User: The target is a peptidase inhibitor family I36 protein from Streptomyces.

Target sequence: MKLKRKLASMALAGGLALTGLAATAPSAAADTPCPSGKLCLYKSTLYRELTFTTTSTAICYDLDRFGMGSWTNGVNSYRNNLPVKATMYLNTSTDWQDPDGYIYMYTINSGSFSSDTNYWKPEQHDLVVCTGSTKPWDKPPAW

Starting minibinder: QTEEEREEERRLSDEQLRLLKRFQKKFGEEAYDLIEEYIKRFARADAKERKEILKEIKEFLKQ

Structure prediction before any mutation:
């Protein structure tokens, strides 16, 4: 079955194809810098359209409130200058306390960056980003 | 893109979300690396490949 081979390729290619290359020093004319100590989420590839930042290491945010939802307005590049990871979830519930209402999407490790996330962006649900070990159901997302 | 193609896209996306939710519920956080790989694969896949990926997820859910 070619599918498992494609899975391995996608995993390696996701990191190899563009993430590692873009990580090596995008030109200052092509992007907006991410200040030290911040998580920076961009609506466009190549670190363009900086739309969300935070210095917080233990909080969740509903990204729809920042105009950064799941479809065409989602996260297309990022830099994580926080000392902690950030985890992206999709909120499919009206009850924020229900863990089953959140679908894990991906993790942005501390110190990582990507000029093109190339993640699937489903319509109709909010993205929630949580810094550190915080879960969306621990507290209502900040706004 | 025709309305039929957009409707098929919506159906595929809904099925993708349902299966990922079941996958996460069954396997918990230990499956996060694999879920992230599925999310990346869905981003690049055409409709035929997405159906194949969904079949793979269903196979894991039987275990």

Reply: All structures and binding effects discussed here are predicted by computation rather than measured in a laboratory.

User: What happens with E29->D and R44->Y in the first round?

Reply: With E29->D and R44->Y, predicted affinity is far lower. Both sit in binder helix 2. The shorter aspartate loses the salt bridge to target K135, the tyrosine rests against target N118, which the arginine only grazes, and the binder shifts. The lost charge pairing may contribute, but the two effects cannot be separated. The starting design remains the baseline, which changes only when a round improves on it.

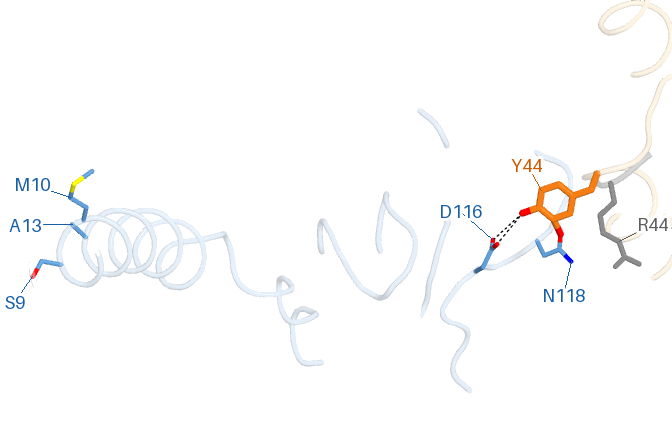
R44->Y near target D116 and N118, with the old side chain gray, the new one orange and target residues blue. Dashes in these pictures mark polar contacts in a single prediction; the discussion ignores those that don't recur across predictions.

User: What about E29->R alone?

Reply: E29->R underperforms the baseline in silico. Where glutamate pairs with target K135, arginine puts a second positive charge close to that lysine. Trading attraction for repulsion is the likely cost, and E29 stays.

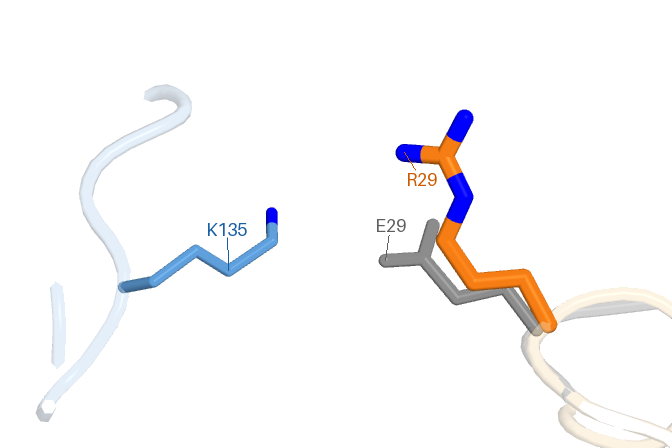
E29->R beside target K135.

User: How does I39->G fare?

Reply: Predicted affinity is higher with I39->G, which joins the baseline. In helix 2, isoleucine lies against target M105, Y119 and W120. Glycine gives up that packing but keeps the backbone-to-backbone hydrogen bond with target W120.

The binder then settles differently. Its S13 hydrogen-bonds to target W120, its L20 meets the same tryptophan, and its I35 backbone bonds to target Y119. In exchange, binder L17 leaves target P122, binder Q24 leaves target I103, and binder E36 loses its bond to target Y119. Although glycine usually destabilizes helices, removing the side chain may let this aromatic target loop sit more snugly.

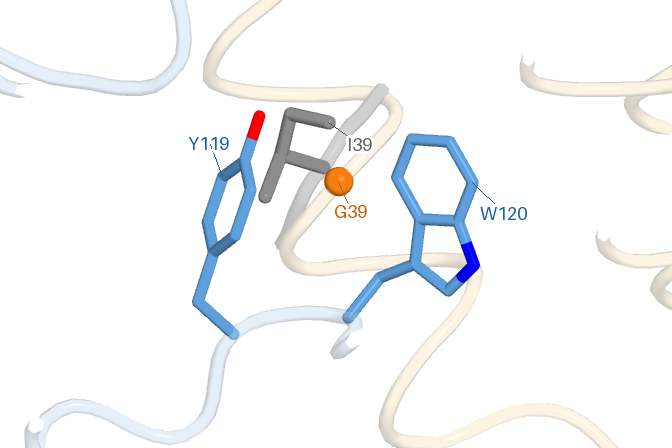
I39->G with target Y119 and W120, the old binder overlaid on the new pose.

User: And K40->R next door?

Reply: K40->R leaves predicted affinity about the same. Both side chains lean on target Y119, and arginine adds a hydrogen bond to the backbone of target T117. That bond brings no evident benefit, so lysine stays.

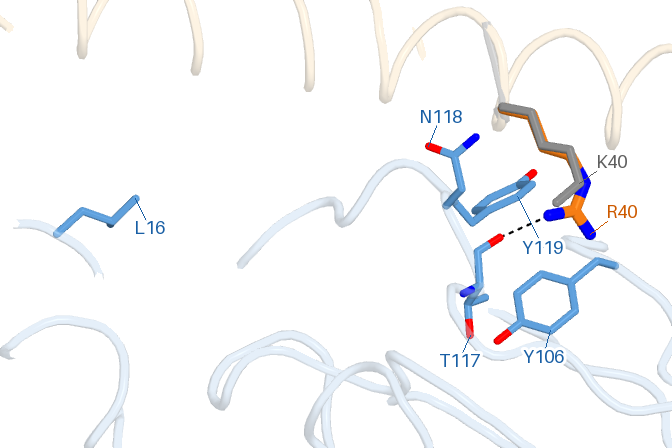
K40->R with target Y106, T117, N118 and Y119.

User: What do E37->V and E56->Y do together?

Reply: E37->V with E56->Y underperforms by a wide margin in silico. Neither glutamate has a lasting target contact. The valine, in helix 2, reaches target L16, while the tyrosine, in helix 3, brushes target M10. These contacts do not explain the drop.

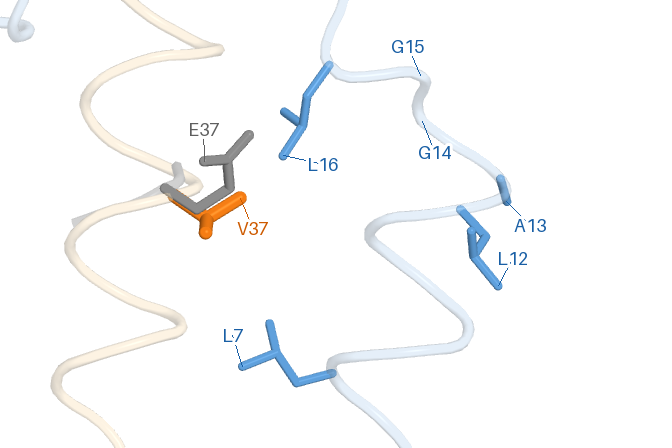
E37->V near target L12, A13 and L16.

User: How about L17->Q with A43->F?

Reply: Predicted affinity is much lower for L17->Q with A43->F. In helix 1, leucine nestles among target T92, I103, W120 and H125. Glutamine touches target L90 and I103 and hydrogen-bonds to H125, but misses W120. In helix 2, phenylalanine adds target N118 to alanine's contacts with Y119 and W120. The binder moves, and its L20 leaves target W120. Polarity in a hydrophobic patch, bulk against the loop, or both could be responsible.

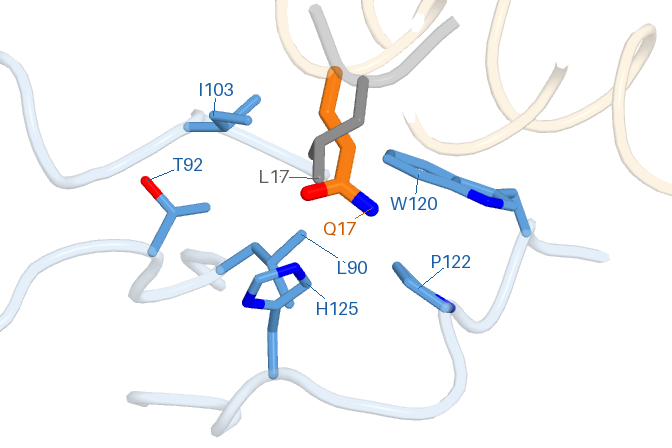
L17->Q among target L90, I103, W120 and H125.

User: What comes of L20->W and E37->F?

Reply: In silico, L20->W with E37->F heavily underperforms the baseline. The helix 1 leucine contacts target W120, whereas tryptophan lies against target I103 and Y119, and the pose changes. Position 37 has no stable contact before or after. The large indole may not fit the baseline arrangement, though this round does not isolate it.

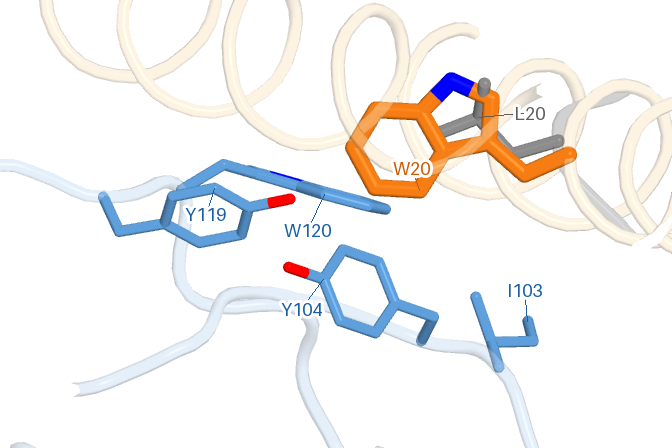
L20->W with target I103, Y104, Y119 and W120.

User: And K21->Q with Q63->I?

Reply: K21->Q with Q63->I performs on a par with the baseline in silico, so neither is kept. Position 21, in helix 1, swaps a hydrogen bond to target T92 for one to the backbone of target D100, while staying against I103. One bond plausibly replaces the other. Position 63, at the binder's tip, has no persistent contact either way.

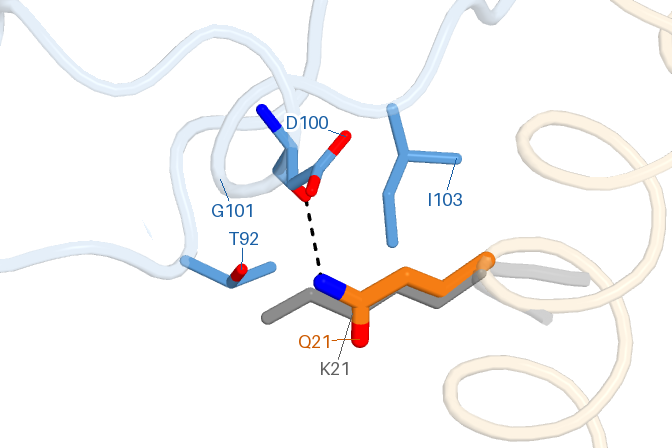
K21->Q with target T92, D100, G101 and I103.

User: What if A43->F is paired with E56->L?

Reply: A43->F with E56->L gives far lower predicted affinity. Phenylalanine again meets target N118 as well as Y119 and W120, while position 56 stays clear of the target. Two large drops now share this phenylalanine, suggesting that the loop leaves little room here, although each includes a second mutation.

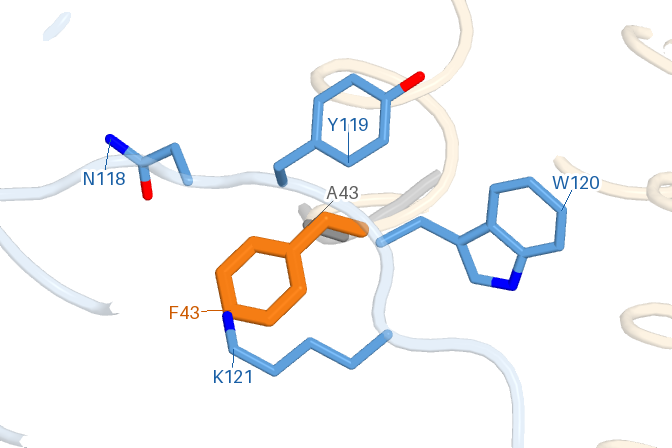
A43->F beside target N118, Y119, W120 and K121.

User: What does D33->E do?

Reply: Predicted affinity is essentially unchanged by D33->E. This helix 2 side chain gains a carbon and keeps its charge, and neither version holds a target contact. The baseline keeps aspartate.

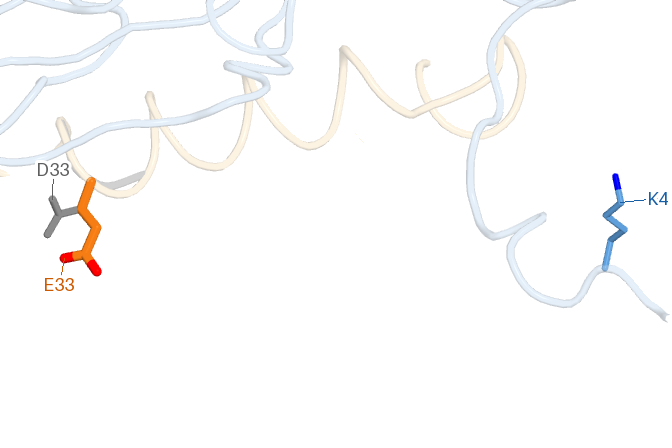
D33->E shown with target K4.

User: How does a round with L20->D and A43->M turn out?

Reply: L20->D with A43->M underperforms sharply in silico. Aspartate trades leucine's contact with target W120 for one with I103 and a salt bridge to target K121. Methionine touches target Y119 and W120, as alanine does. The binder repositions, bringing its Q24 onto target I103, while its S13, Q16 and L17 all lose target W120. Helix 1 letting go of that tryptophan probably outweighs the new salt bridge, and either mutation could drive it.

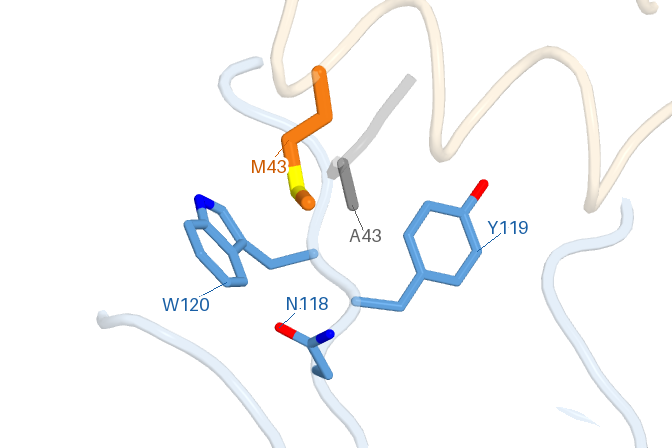
A43->M with target N118, Y119 and W120.

User: What about K21->F and E52->K?

Reply: With K21->F and E52->K, predicted affinity holds roughly level. The ring gives up the hydrogen bond to target T92 but spreads across target T92, G101, Y102 and I103, and binder Q24 also reaches that isoleucine. Position 52, in helix 3, remains off the interface. Broader packing may offset the missing bond, but neither mutation is carried forward.

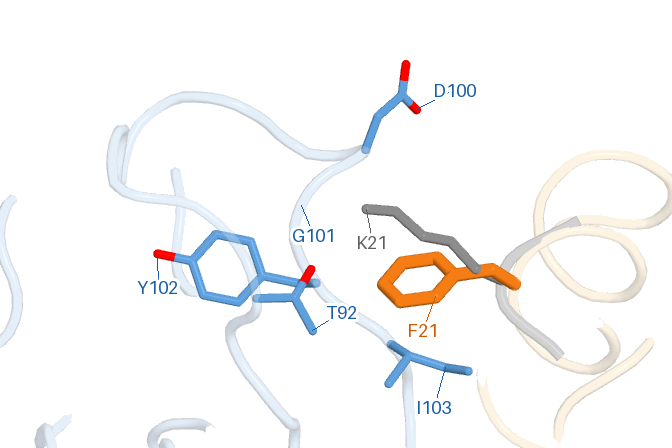
K21->F with target T92, G101, Y102 and I103.

User: And L17->H with E56->M?

Reply: Predicted affinity is lower after L17->H and E56->M. Histidine keeps target I103 and W120, gains L90, and loses T92 and H125. Binder S13 loses its bond to target W120, binder L20 moves from target W120 to I103, and binder K21 settles against target T92 and G101. Position 56 still makes no regular contact. A polar ring may suit this patch less well than leucine, though E56->M cannot be excluded.

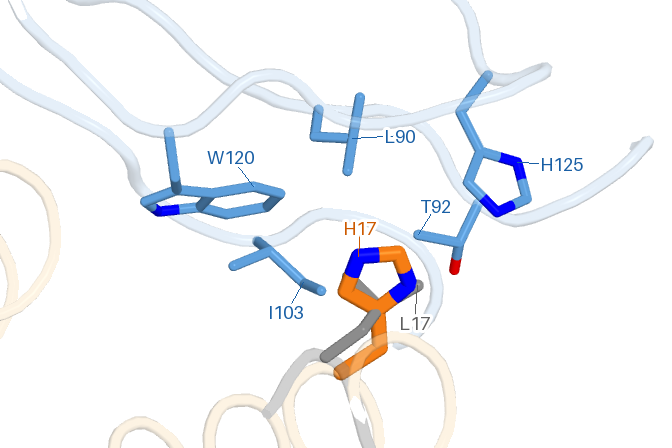
L17->H among target L90, T92, I103, W120 and H125.

User: What happens with Q16->Y and L17->I?

Reply: Q16->Y with L17->I outperforms the baseline in silico, and both are carried forward. Tyrosine takes over glutamine's contact with target W120, offering it an aromatic surface. Isoleucine fits against target L90, I103 and W120, leaving T92 and H125. Binder L20 switches from target W120 to I103, and binder K21 adds packing against target T92.

Histidine at 17 has the same partners and the same L20 switch, so those contacts alone do not explain the gain. A fully hydrophobic side chain at 17, the ring at 16, or both may account for it.

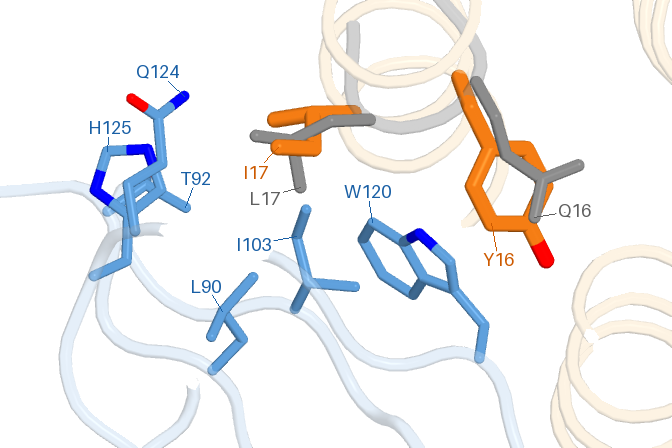
L17->I and Q16->Y with target L90, I103, W120 and H125.

User: How does R44->K compare?

Reply: R44->K roughly matches the new baseline in silico. Arginine now both rests against target N118 and hydrogen-bonds to it, while lysine keeps only the packing. The bond therefore seems dispensable, though arginine stays.

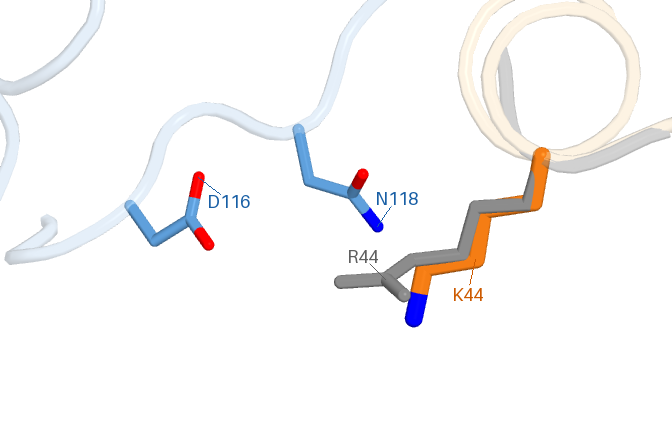
R44->K beside target D116 and N118.

User: What about S13->F with D14->N?

Reply: Predicted affinity hardly moves with S13->F and D14->N, so neither is adopted. In helix 1, serine by now only skims target W120, whereas phenylalanine contacts both W120 and P122. Asparagine loses aspartate's hydrogen bond to target Q124. Binder Q24 gains target I103, while binder G39 loses its backbone bond to target W120. The gains and losses may cancel.

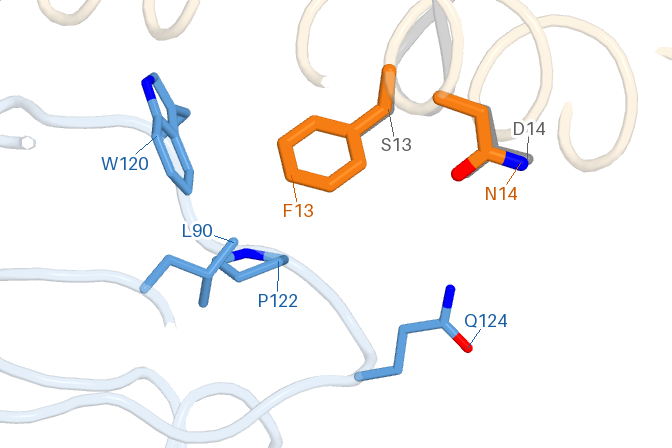
S13->F and D14->N with target W120, P122 and Q124.

User: And S13->P?

Reply: S13->P is about even with the baseline in silico. Proline makes fuller contact with target W120, binder K25 gains packing against target D100, and binder K40 slips off target Y119. Proline often disrupts helices, yet no net cost appears here. Serine is retained.

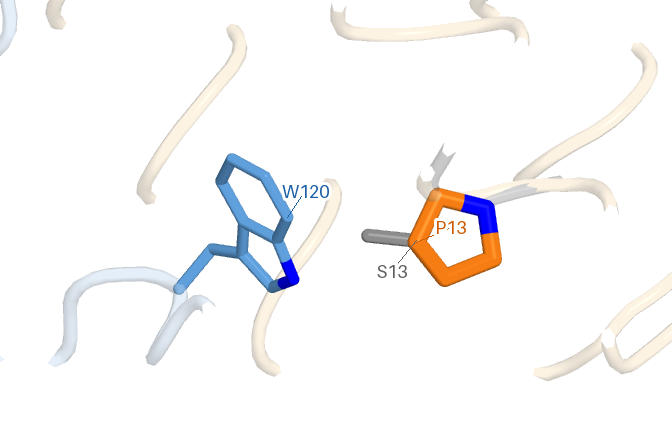
S13->P beside target W120.

User: What do Y32->M and R44->S do?

Reply: Y32->M with R44->S yields similar predicted affinity, and the baseline stands. In helix 2, methionine covers target Y104 as tyrosine does, and serine keeps a hydrogen bond to target N118 without arginine's packing. The salt bridge from binder E29 to target K135 also disappears. This hints that the earlier E29->R penalty owes more to repulsion than to the missing bridge.

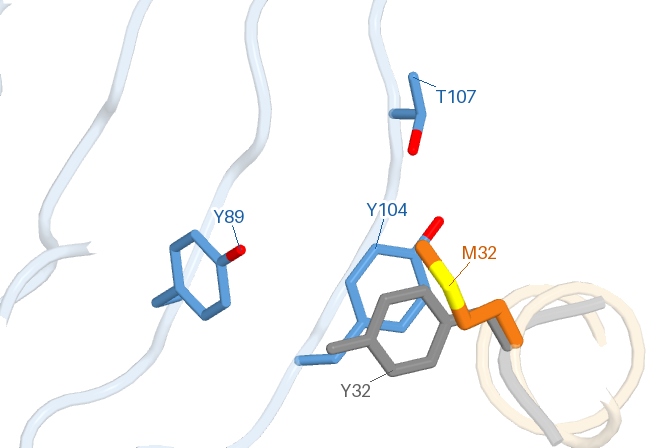
Y32->M with target Y89, Y104 and T107.

User: Which design is best overall?

Reply: The design carrying Q16->Y, L17->I and I39->G. Its predicted affinity is far higher than the starting design's, and its interface is modelled with confidence.

Final sequence: QTEEEREEERRLSDEYIRLLKRFQKKFGEEAYDLIEEYGKRFARADAKERKEILKEIKEFLKQ

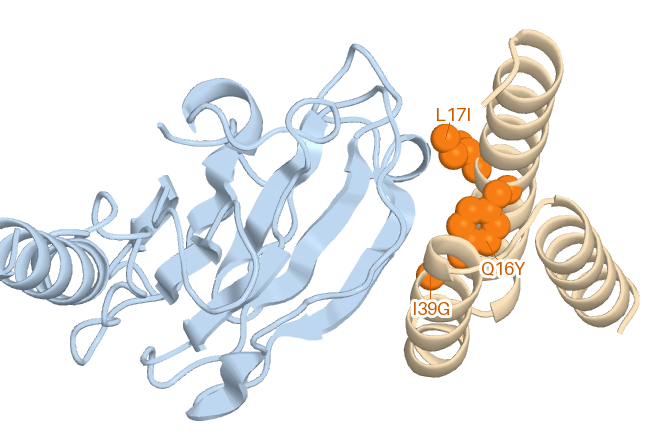
The whole final complex, with the target pale blue, the binder pale orange and side chains that differ from the start as orange spheres.

User: What does this target want from a binder?

Reply: The predictions favor a close, largely hydrophobic fit around target Y119 and W120 and the strand residues L90, I103 and Y104. On binder helix 2, glycine at 39 has the clearest support, as it improves the design by itself. Small A43 sits against target Y119, F42 against W120, and Y32 and I35 against Y104. On binder helix 1, aromatic Y16 and aliphatic I17 are favored as a pair, alongside leucine at 20.

Polar contacts surround this core. Binder Q24 bonds to the backbone of target Y102 and Y104, binder E36 bonds to target Y104, and binder K25 pairs with target D100, though none of these positions is varied. At binder position 29, facing target K135, glutamate is favored over arginine. Binder positions 13, 21, 32, 40 and 44 accept some substitutions without gain.

The predictions argue against positive charge at 29. Less certainly, because the evidence comes from paired mutations, they disfavor bulk at 43, polar residues at 17, and tryptophan or aspartate at 20. Every round replacing binder E37 or E56 also underperforms in silico, always alongside another mutation, so those glutamates are safer left alone.